# Side-chain changes in a minibinder against a bacterial lysozyme inhibitor domain

The starting design is a helical minibinder of 76 residues, modelled against a bacterial C-type lysozyme inhibitor domain-containing protein. All structures and binding effects described here are predicted by computation, and none is measured in the laboratory.

Target sequence: MKKFLVSSLAAFAAVAMLSGCHAHKSESANKAQITKSEAEVIKFTGVNDPKYVVRLSSTDKFNTAVLEDSKGHKINLKNAVTASGVRLANDDIGTEITFKRGEGILNLAKGGEDIFLRYDE

Starting binder sequence: QFPPYSELLSDEGYRRLQAWFRRELAYLRQHPNRRRIEALRDEVDRIGRNVPEPNPDIEFFVRYAKGQIEALLAAV

In silico complex, binder last:
């Protein structure tokens, strides 16, 4: 099943995709799904490669997140201890991203090279 | 150069540090010069060594800034 847009939507449906109605609704619109809380998304671009894009999305205020990049990686991350900014990691494969104030550093695997990112706050 | 190293430990000091580095880097991207890029790298290293106590924000800044500097050096 897809998210909720619980109907409502609802019924209304449909409309939807159509014009941006969804963009402005919080509960209802079609719903069904799903979501009472919308995903928060941060879009990063590579500082040294502007064609490299990373999307980091979360529905729980970055307690967990999904990282997807323009090279096809899709990685589940969890909040991790940090003294600065926000850090998310996947300990099984060694992926880690730390970001603050428009700057980010990503490592895709243990021992990998740092990938430097930027985003709009 | 801008404020004394001890002032870089505040939130405002960190924002000034970011702004300074962004201006220096933007200039060097438009006017590449290996000696000046290396001087910028040395200055970033000095900032990391000369804060009065270890600071994770400054460590993040140094790591991020050096990554951009090294990419610029590779391009000149």

The binder rests two helices on a surface of strands and loops. From helix 2, Asp11, Tyr14, Arg15, Gln18 and Arg22 gather around target Lys100, Arg101 and Glu103. Helix 4 runs from the target's Ala83–Ser84 loop to its Val47–Asn48 loop, laying Phe60 and Tyr64 across the strands between them. Each variant is made from, and compared with, the working design, meaning the best one so far. All changes are in the binder.

## 1. Arg29Asn, Phe60Pro and Ala71Trp

Arg29 in helix 2 grazes target Val47. In helix 4, Phe60 lies against target Thr98, Lys100, Glu103 and Ile105, and Ala71 meets target Asn48. Replacing all three is predicted to destabilize the complex severely, and no reliable binding mode emerges. Proline removes a central ring and tends to disrupt helices, making it a plausible cause, though its effect is not isolated.

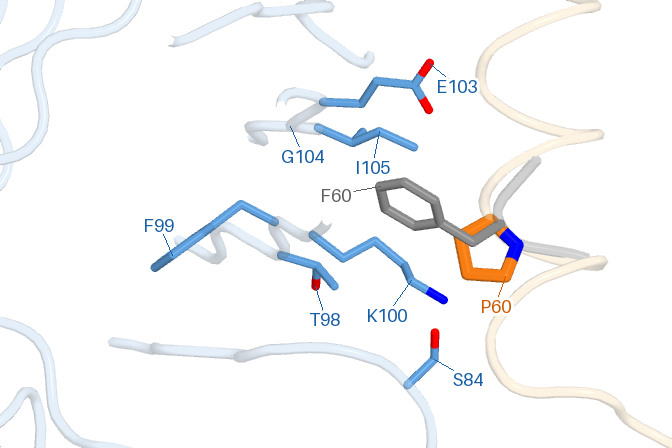
Phe60Pro, overlaid on the earlier design's pose near target Thr98, Lys100, Glu103 and Ile105, with the old side chain gray, the new one orange and target residues blue. Each close-up shows one of several predicted models, with close polar atoms joined by dashes; some don't hold up in repeat predictions, and the text doesn't count them.

## 2. Asp57Glu and Phe60Leu

Asp57, early in helix 4, hydrogen-bonds to target Ser84 and forms a salt bridge with target Lys100, which Phe60 also touches. The variant underperforms badly in silico, and its placement is uncertain. Although both changes are conservative, the longer acid may overshoot its partners, and leucine may cover too little of the strands.

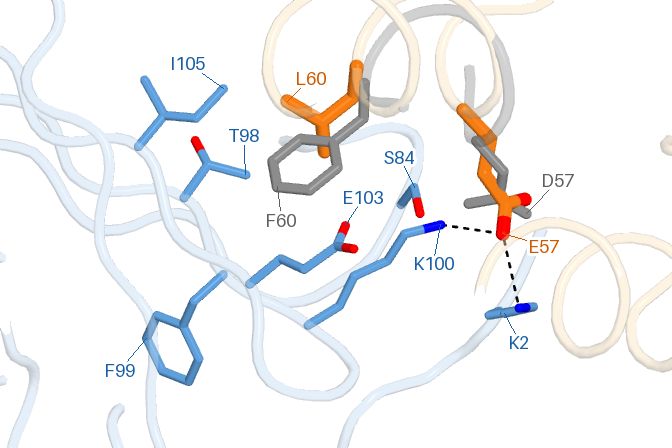
Asp57Glu and Phe60Leu with target Ser84, Thr98, Lys100 and Ile105.

## 3. Phe60Pro, Arg63Leu and Gln68Trp

Along helix 4, Phe60 covers the target's strands, Arg63 leans on target Ile105 and pairs with target Asp114, and Gln68 touches target Val47. The modelled interaction gets much weaker, with no trustworthy arrangement of the chains. A proline within the helix, the lost charge or the bulky tryptophan could each contribute.

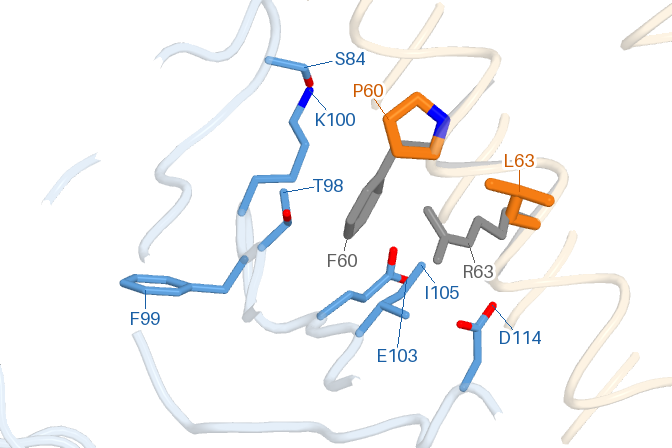
Phe60Pro and Arg63Leu, overlaid on the earlier design's pose near target Thr98, Lys100, Ile105 and Asp114.

## 4. Gln18Lys

Gln18 in helix 2 rests against target Arg101 and hydrogen-bonds to target Glu103. With lysine here, the design underperforms in silico. Lys18 forms a salt bridge with Glu103, but binder Arg22 loses its own, and binder Tyr14 loses contact with target Lys100. The new charge appears to compete for an acid that already has a partner.

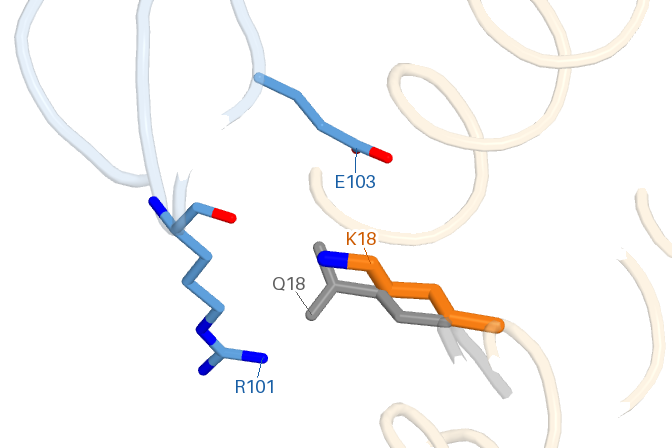
Gln18Lys beside target Arg101 and Glu103.

## 5. Phe60Tyr

This change adds a hydroxyl to the ring that sits among target Thr98, Lys100, Glu103 and Ile105. It is predicted to destabilize the complex. Tyr60 keeps those neighbors and hydrogen-bonds to the backbone of Thr98 and Glu103, while binder Arg29 comes near the like-charged target Arg118. The contacts do not clearly explain the loss, but the new bonds may fail to repay the cost of stripping water from the hydroxyl.

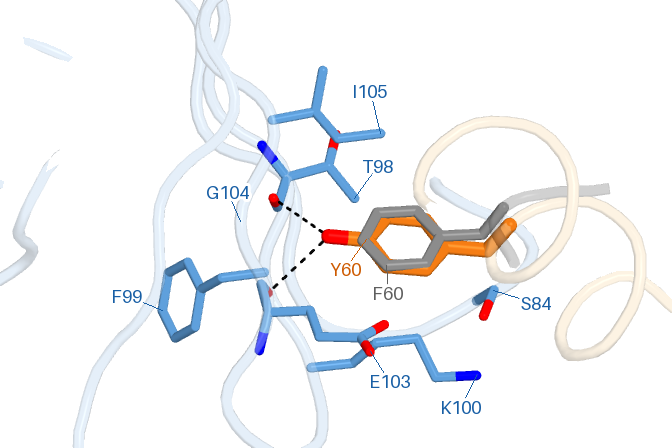
Phe60Tyr among target Thr98, Lys100, Glu103 and Ile105.

## 6. Gln18Leu

Leucine replaces the amide that contacts target Arg101 and hydrogen-bonds to target Glu103. The modelled interaction becomes far weaker, and the binder cannot be placed with confidence. A hydrocarbon side chain offers these charged residues no hydrogen bond, so this single change suggests that position 18 needs polarity.

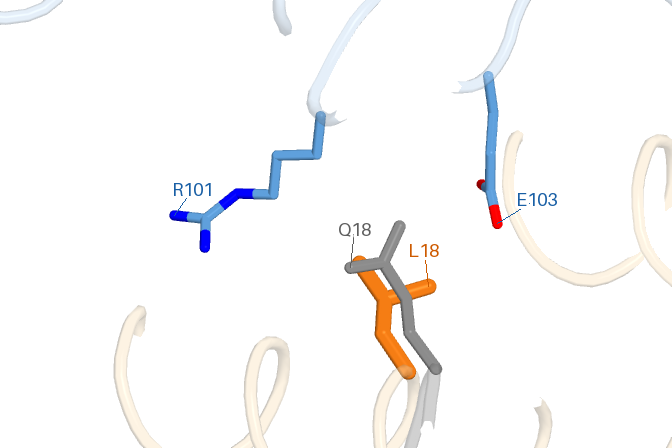
Gln18Leu next to target Arg101 and Glu103.

## 7. Pro56Gly

Pro56, at the start of helix 4, presses against target Ala83. The glycine variant outperforms in silico and becomes the working design. Gly56 only brushes target Ala83 and Ser84, so added contact does not account for the gain. A smaller, more flexible residue may let the helix end settle beside this loop.

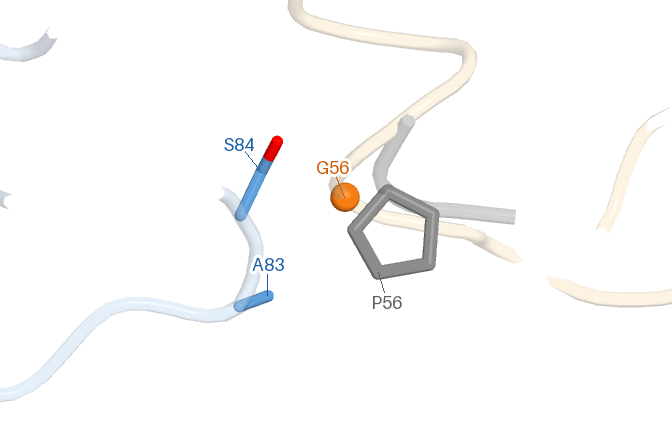
Pro56Gly at target Ala83 and Ser84.

## 8. Asp11Gln, Arg22Phe and Phe60Trp

In helix 2, Asp11 pairs with target Arg101, while Arg22 hydrogen-bonds to that residue's backbone and forms a salt bridge with target Glu103. Phe60 occupies its site on the strands. Together the changes are predicted to destabilize the complex greatly, leaving no dependable model of binding. Lost charge pairing and an oversized ring at position 60 are both reasonable explanations.

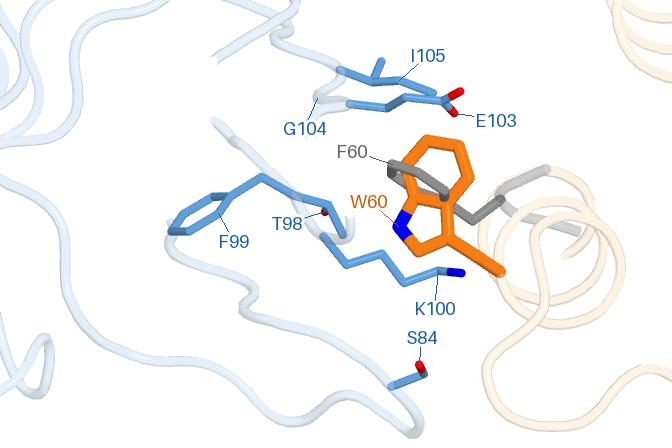
Phe60Trp with target Thr98, Lys100, Glu103 and Ile105.

## 9. Arg22Lys and Phe60Tyr

Arg22 bridges the target's Arg101 backbone and Glu103 side chain, and Phe60 also touches Glu103. This pair underperforms by a wide margin in silico, without a well-defined complex. Phe60Tyr alone costs less in variant 5, albeit before Gly56 is present. Lysine therefore probably adds to the loss, since it keeps the charge but lacks arginine's broad array of hydrogen-bond donors.

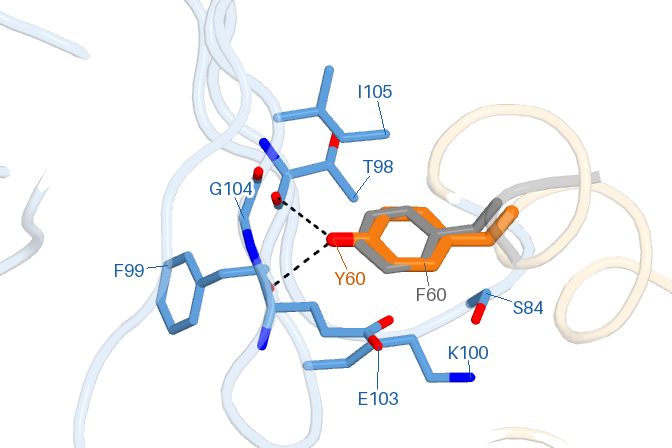
Phe60Tyr against target Thr98, Lys100, Glu103 and Ile105.

## 10. Asp57Asn

Asparagine keeps the shape, but not the charge, of the aspartate that engages target Ser84 and Lys100. The modelled interaction gets weaker. Asn57 hydrogen-bonds to both partners, but the salt bridge is gone, and binder Ala71 loses touch with target Asn48. The negative charge beside Lys100 seems to matter beyond hydrogen bonding alone.

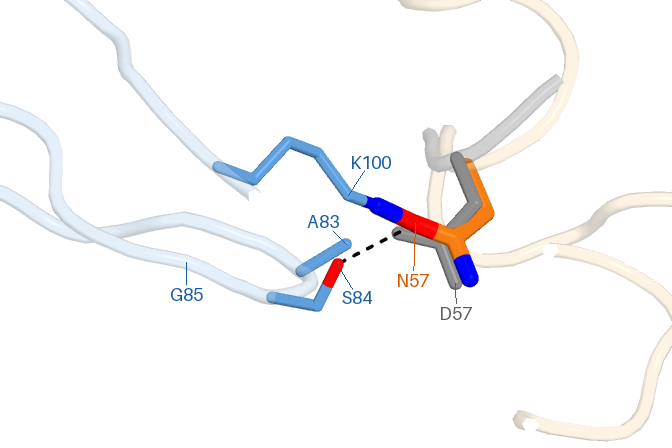
Asp57Asn with target Ser84 and Lys100.

## 11. Asn50Gly and Gln68Leu

Asn50 in helix 3 has no lasting contact with the target, whereas Gln68 in helix 4 touches target Val47. The pair is predicted to stabilize the complex, and both changes enter the working design. Gly50 remains out of contact, and Leu68 meets target Val47 and Phe116. An aliphatic side chain plausibly suits this nonpolar patch better than an amide, although Gly50 could help through the binder's fold.

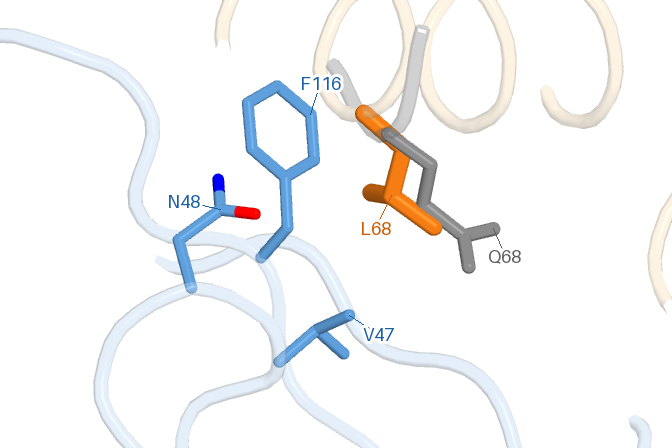
Gln68Leu near target Val47, Asn48 and Phe116.

## 12. Tyr14Glu, Gly56Tyr and Phe60Leu

Tyr14 in helix 2 lies against target Lys100 and Arg101, Gly56 skims target Ala83 and Ser84, and Phe60 spans the strands. The variant strongly underperforms in silico. Glu14 forms salt bridges with Lys100 and Arg101, and Tyr56 rests on Ala83, but Leu60 retains only target Thr98 and Ile105. The new charge pairs apparently cannot offset lost aromatic packing, renewed bulk at position 56, or both.

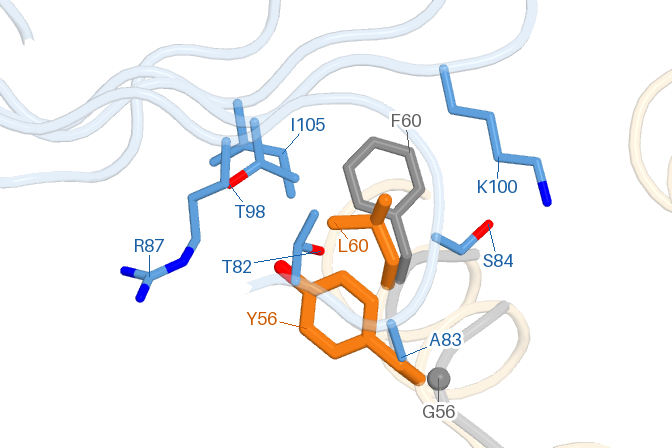
Phe60Leu and Gly56Tyr with target Ala83, Ser84, Thr98, Lys100 and Ile105.

## 13. Gln18Arg and Arg63Lys

In the working design, Gln18 hydrogen-bonds to the target's Arg101 backbone and to Glu103, while Arg63 contacts target Ile105 and Asp114. The modelled interaction gets much weaker. Lys63 preserves its predecessor's partners. Arg18 keeps the backbone bond and pairs with Glu103, but brings positive charge close to Arg101, which loses binder Asp11 and Tyr14. Binder Leu68 also leaves target Phe116. As in variant 4, a cation at position 18 may unsettle its neighbors, though Lys63 could share responsibility.

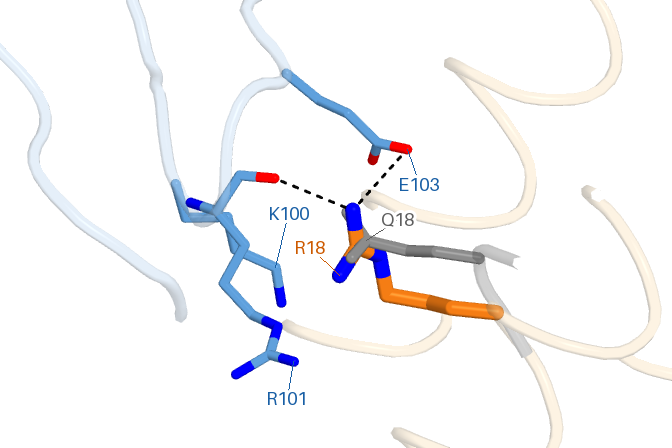
Gln18Arg near target Lys100, Arg101 and Glu103.

## 14. Gln18Met and Phe60Leu

These changes replace the amide bonded to target Arg101 and Glu103 and the ring lying between target Thr98 and Ile105. They are predicted to destabilize the complex sharply, and no convincing docked structure results. Methionine resembles glutamine in length but cannot donate its hydrogen bonds, and leucine probably compounds this by covering less surface.

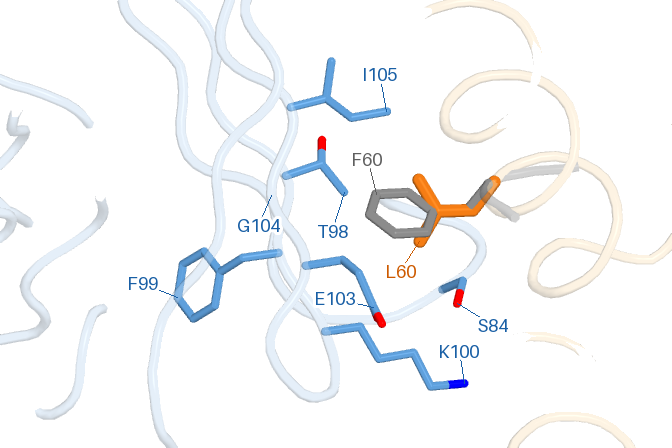
Phe60Leu among target Thr98, Lys100, Glu103 and Ile105.

## 15. Gly56Pro

Gly56, which makes only glancing contact with target Ala83 and Ser84, reverts to the original proline. The reversion underperforms in silico. Pro56 again presses on Ala83, so closer contact here brings no net benefit. This agrees with variant 7 and supports a preference for a small, flexible residue.

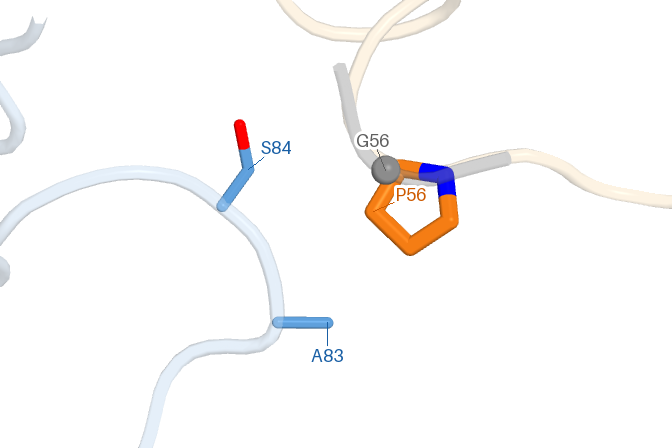
Gly56Pro at target Ala83 and Ser84.

## 16. Arg29Trp and Leu68Phe

Arg29 lightly touches target Val47 and Asn48, and Leu68 sits against target Val47 and Phe116. With aromatic residues at both positions, the modelled interaction is far weaker and its geometry unresolved. Both rings would face the same target loop and may crowd it, but their effects cannot be separated.

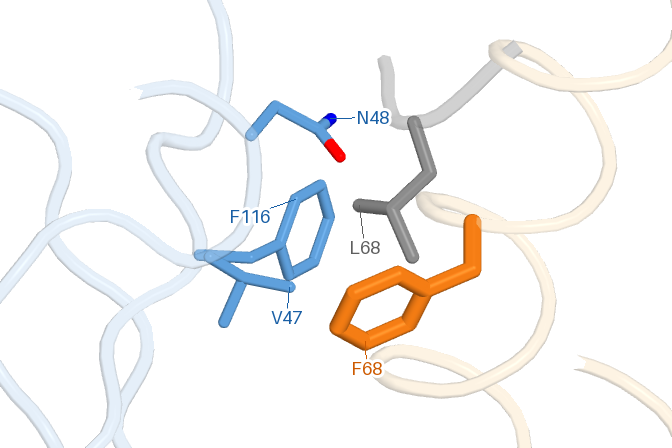
Leu68Phe with target Val47, Asn48 and Phe116.

## 17. Arg15Tyr, Leu68Val and Ala71Ile

Arg15 in helix 2 lies against the like-charged target Arg101. Leu68 contacts target Val47 and Phe116, and Ala71 now only grazes target Asn48. The variant outperforms in silico, and all three changes are kept.

Tyr15 scarcely reaches Arg101, Val68 retains only Val47, and Ile71 covers Val47 and Asn48. Binder Phe60 gains contact with target Phe99, while binder Asp11 loses its salt bridge to Arg101. Relief of repulsion and a closer fit around Val47 are likely contributors, though no one change can be credited.

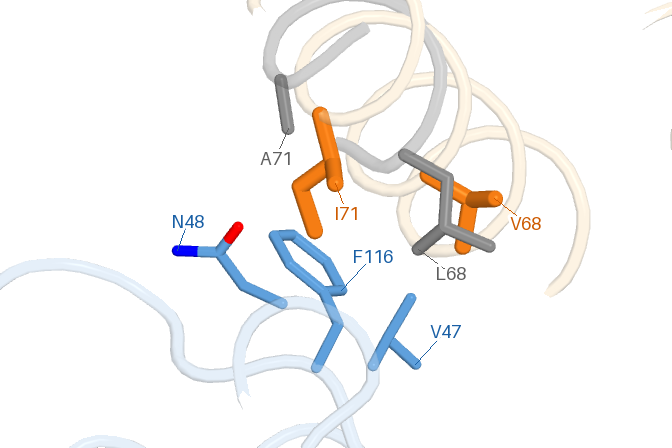
Leu68Val and Ala71Ile beside target Val47, Asn48 and Phe116.

## The final design and what the target favors

Variant 17 is the best design overall. It differs from the start by Arg15Tyr, Asn50Gly, Pro56Gly, Gln68Val and Ala71Ile, far outperforms it in silico, and has a confidently predicted interface.

Final binder sequence: QFPPYSELLSDEGYYRLQAWFRRELAYLRQHPNRRRIEALRDEVDRIGRGVPEPNGDIEFFVRYAKGVIEILLAAV

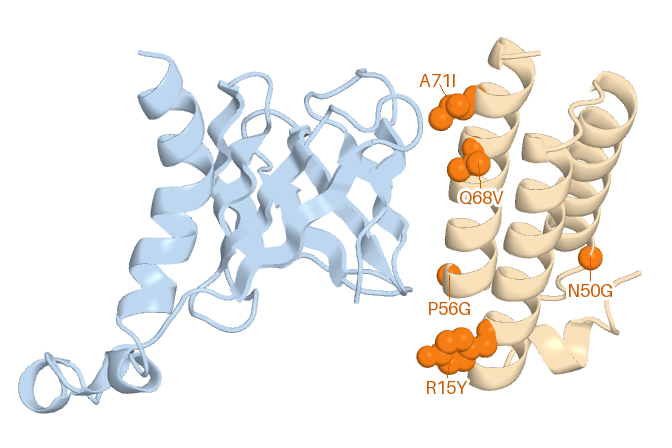
The whole final complex, with the target pale blue, the binder pale orange and side chains that differ from the start as orange spheres.

At the center, the predictions favor phenylalanine at binder position 60, spanning target Thr98 to Ile105. Tyrosine underperforms there on its own, and leucine, tryptophan and proline appear only in poorly performing combinations. Binder Tyr64 covers target Glu103, Gly104, Ile105, Phe116 and Leu117 and hydrogen-bonds to the Leu117 backbone, but its importance is untested.

Around this core, the predictions favor specific polar partners: neutral Gln18 and positive Arg22 for the target's Arg101 backbone and Glu103, and negative Asp57 for target Ser84 and Lys100. Binder Tyr14 against target Lys100 and Arg101, and binder Arg63 against target Asp114, also persist, though neither is changed alone. At the ends of helix 4, the models prefer glycine at position 56 and, on the evidence of combined changes, branched aliphatic residues at 68 and 71 near target Val47.

The predictions argue against positive or nonpolar residues at binder position 18, loss of charge at 57 and proline at 56. Less certainly, they disfavor large rings at 29 and 68 and added positive charge beside target Arg101. A new hydrogen bond or salt bridge is not enough to improve the modelled complex, particularly when it displaces contacts already in place.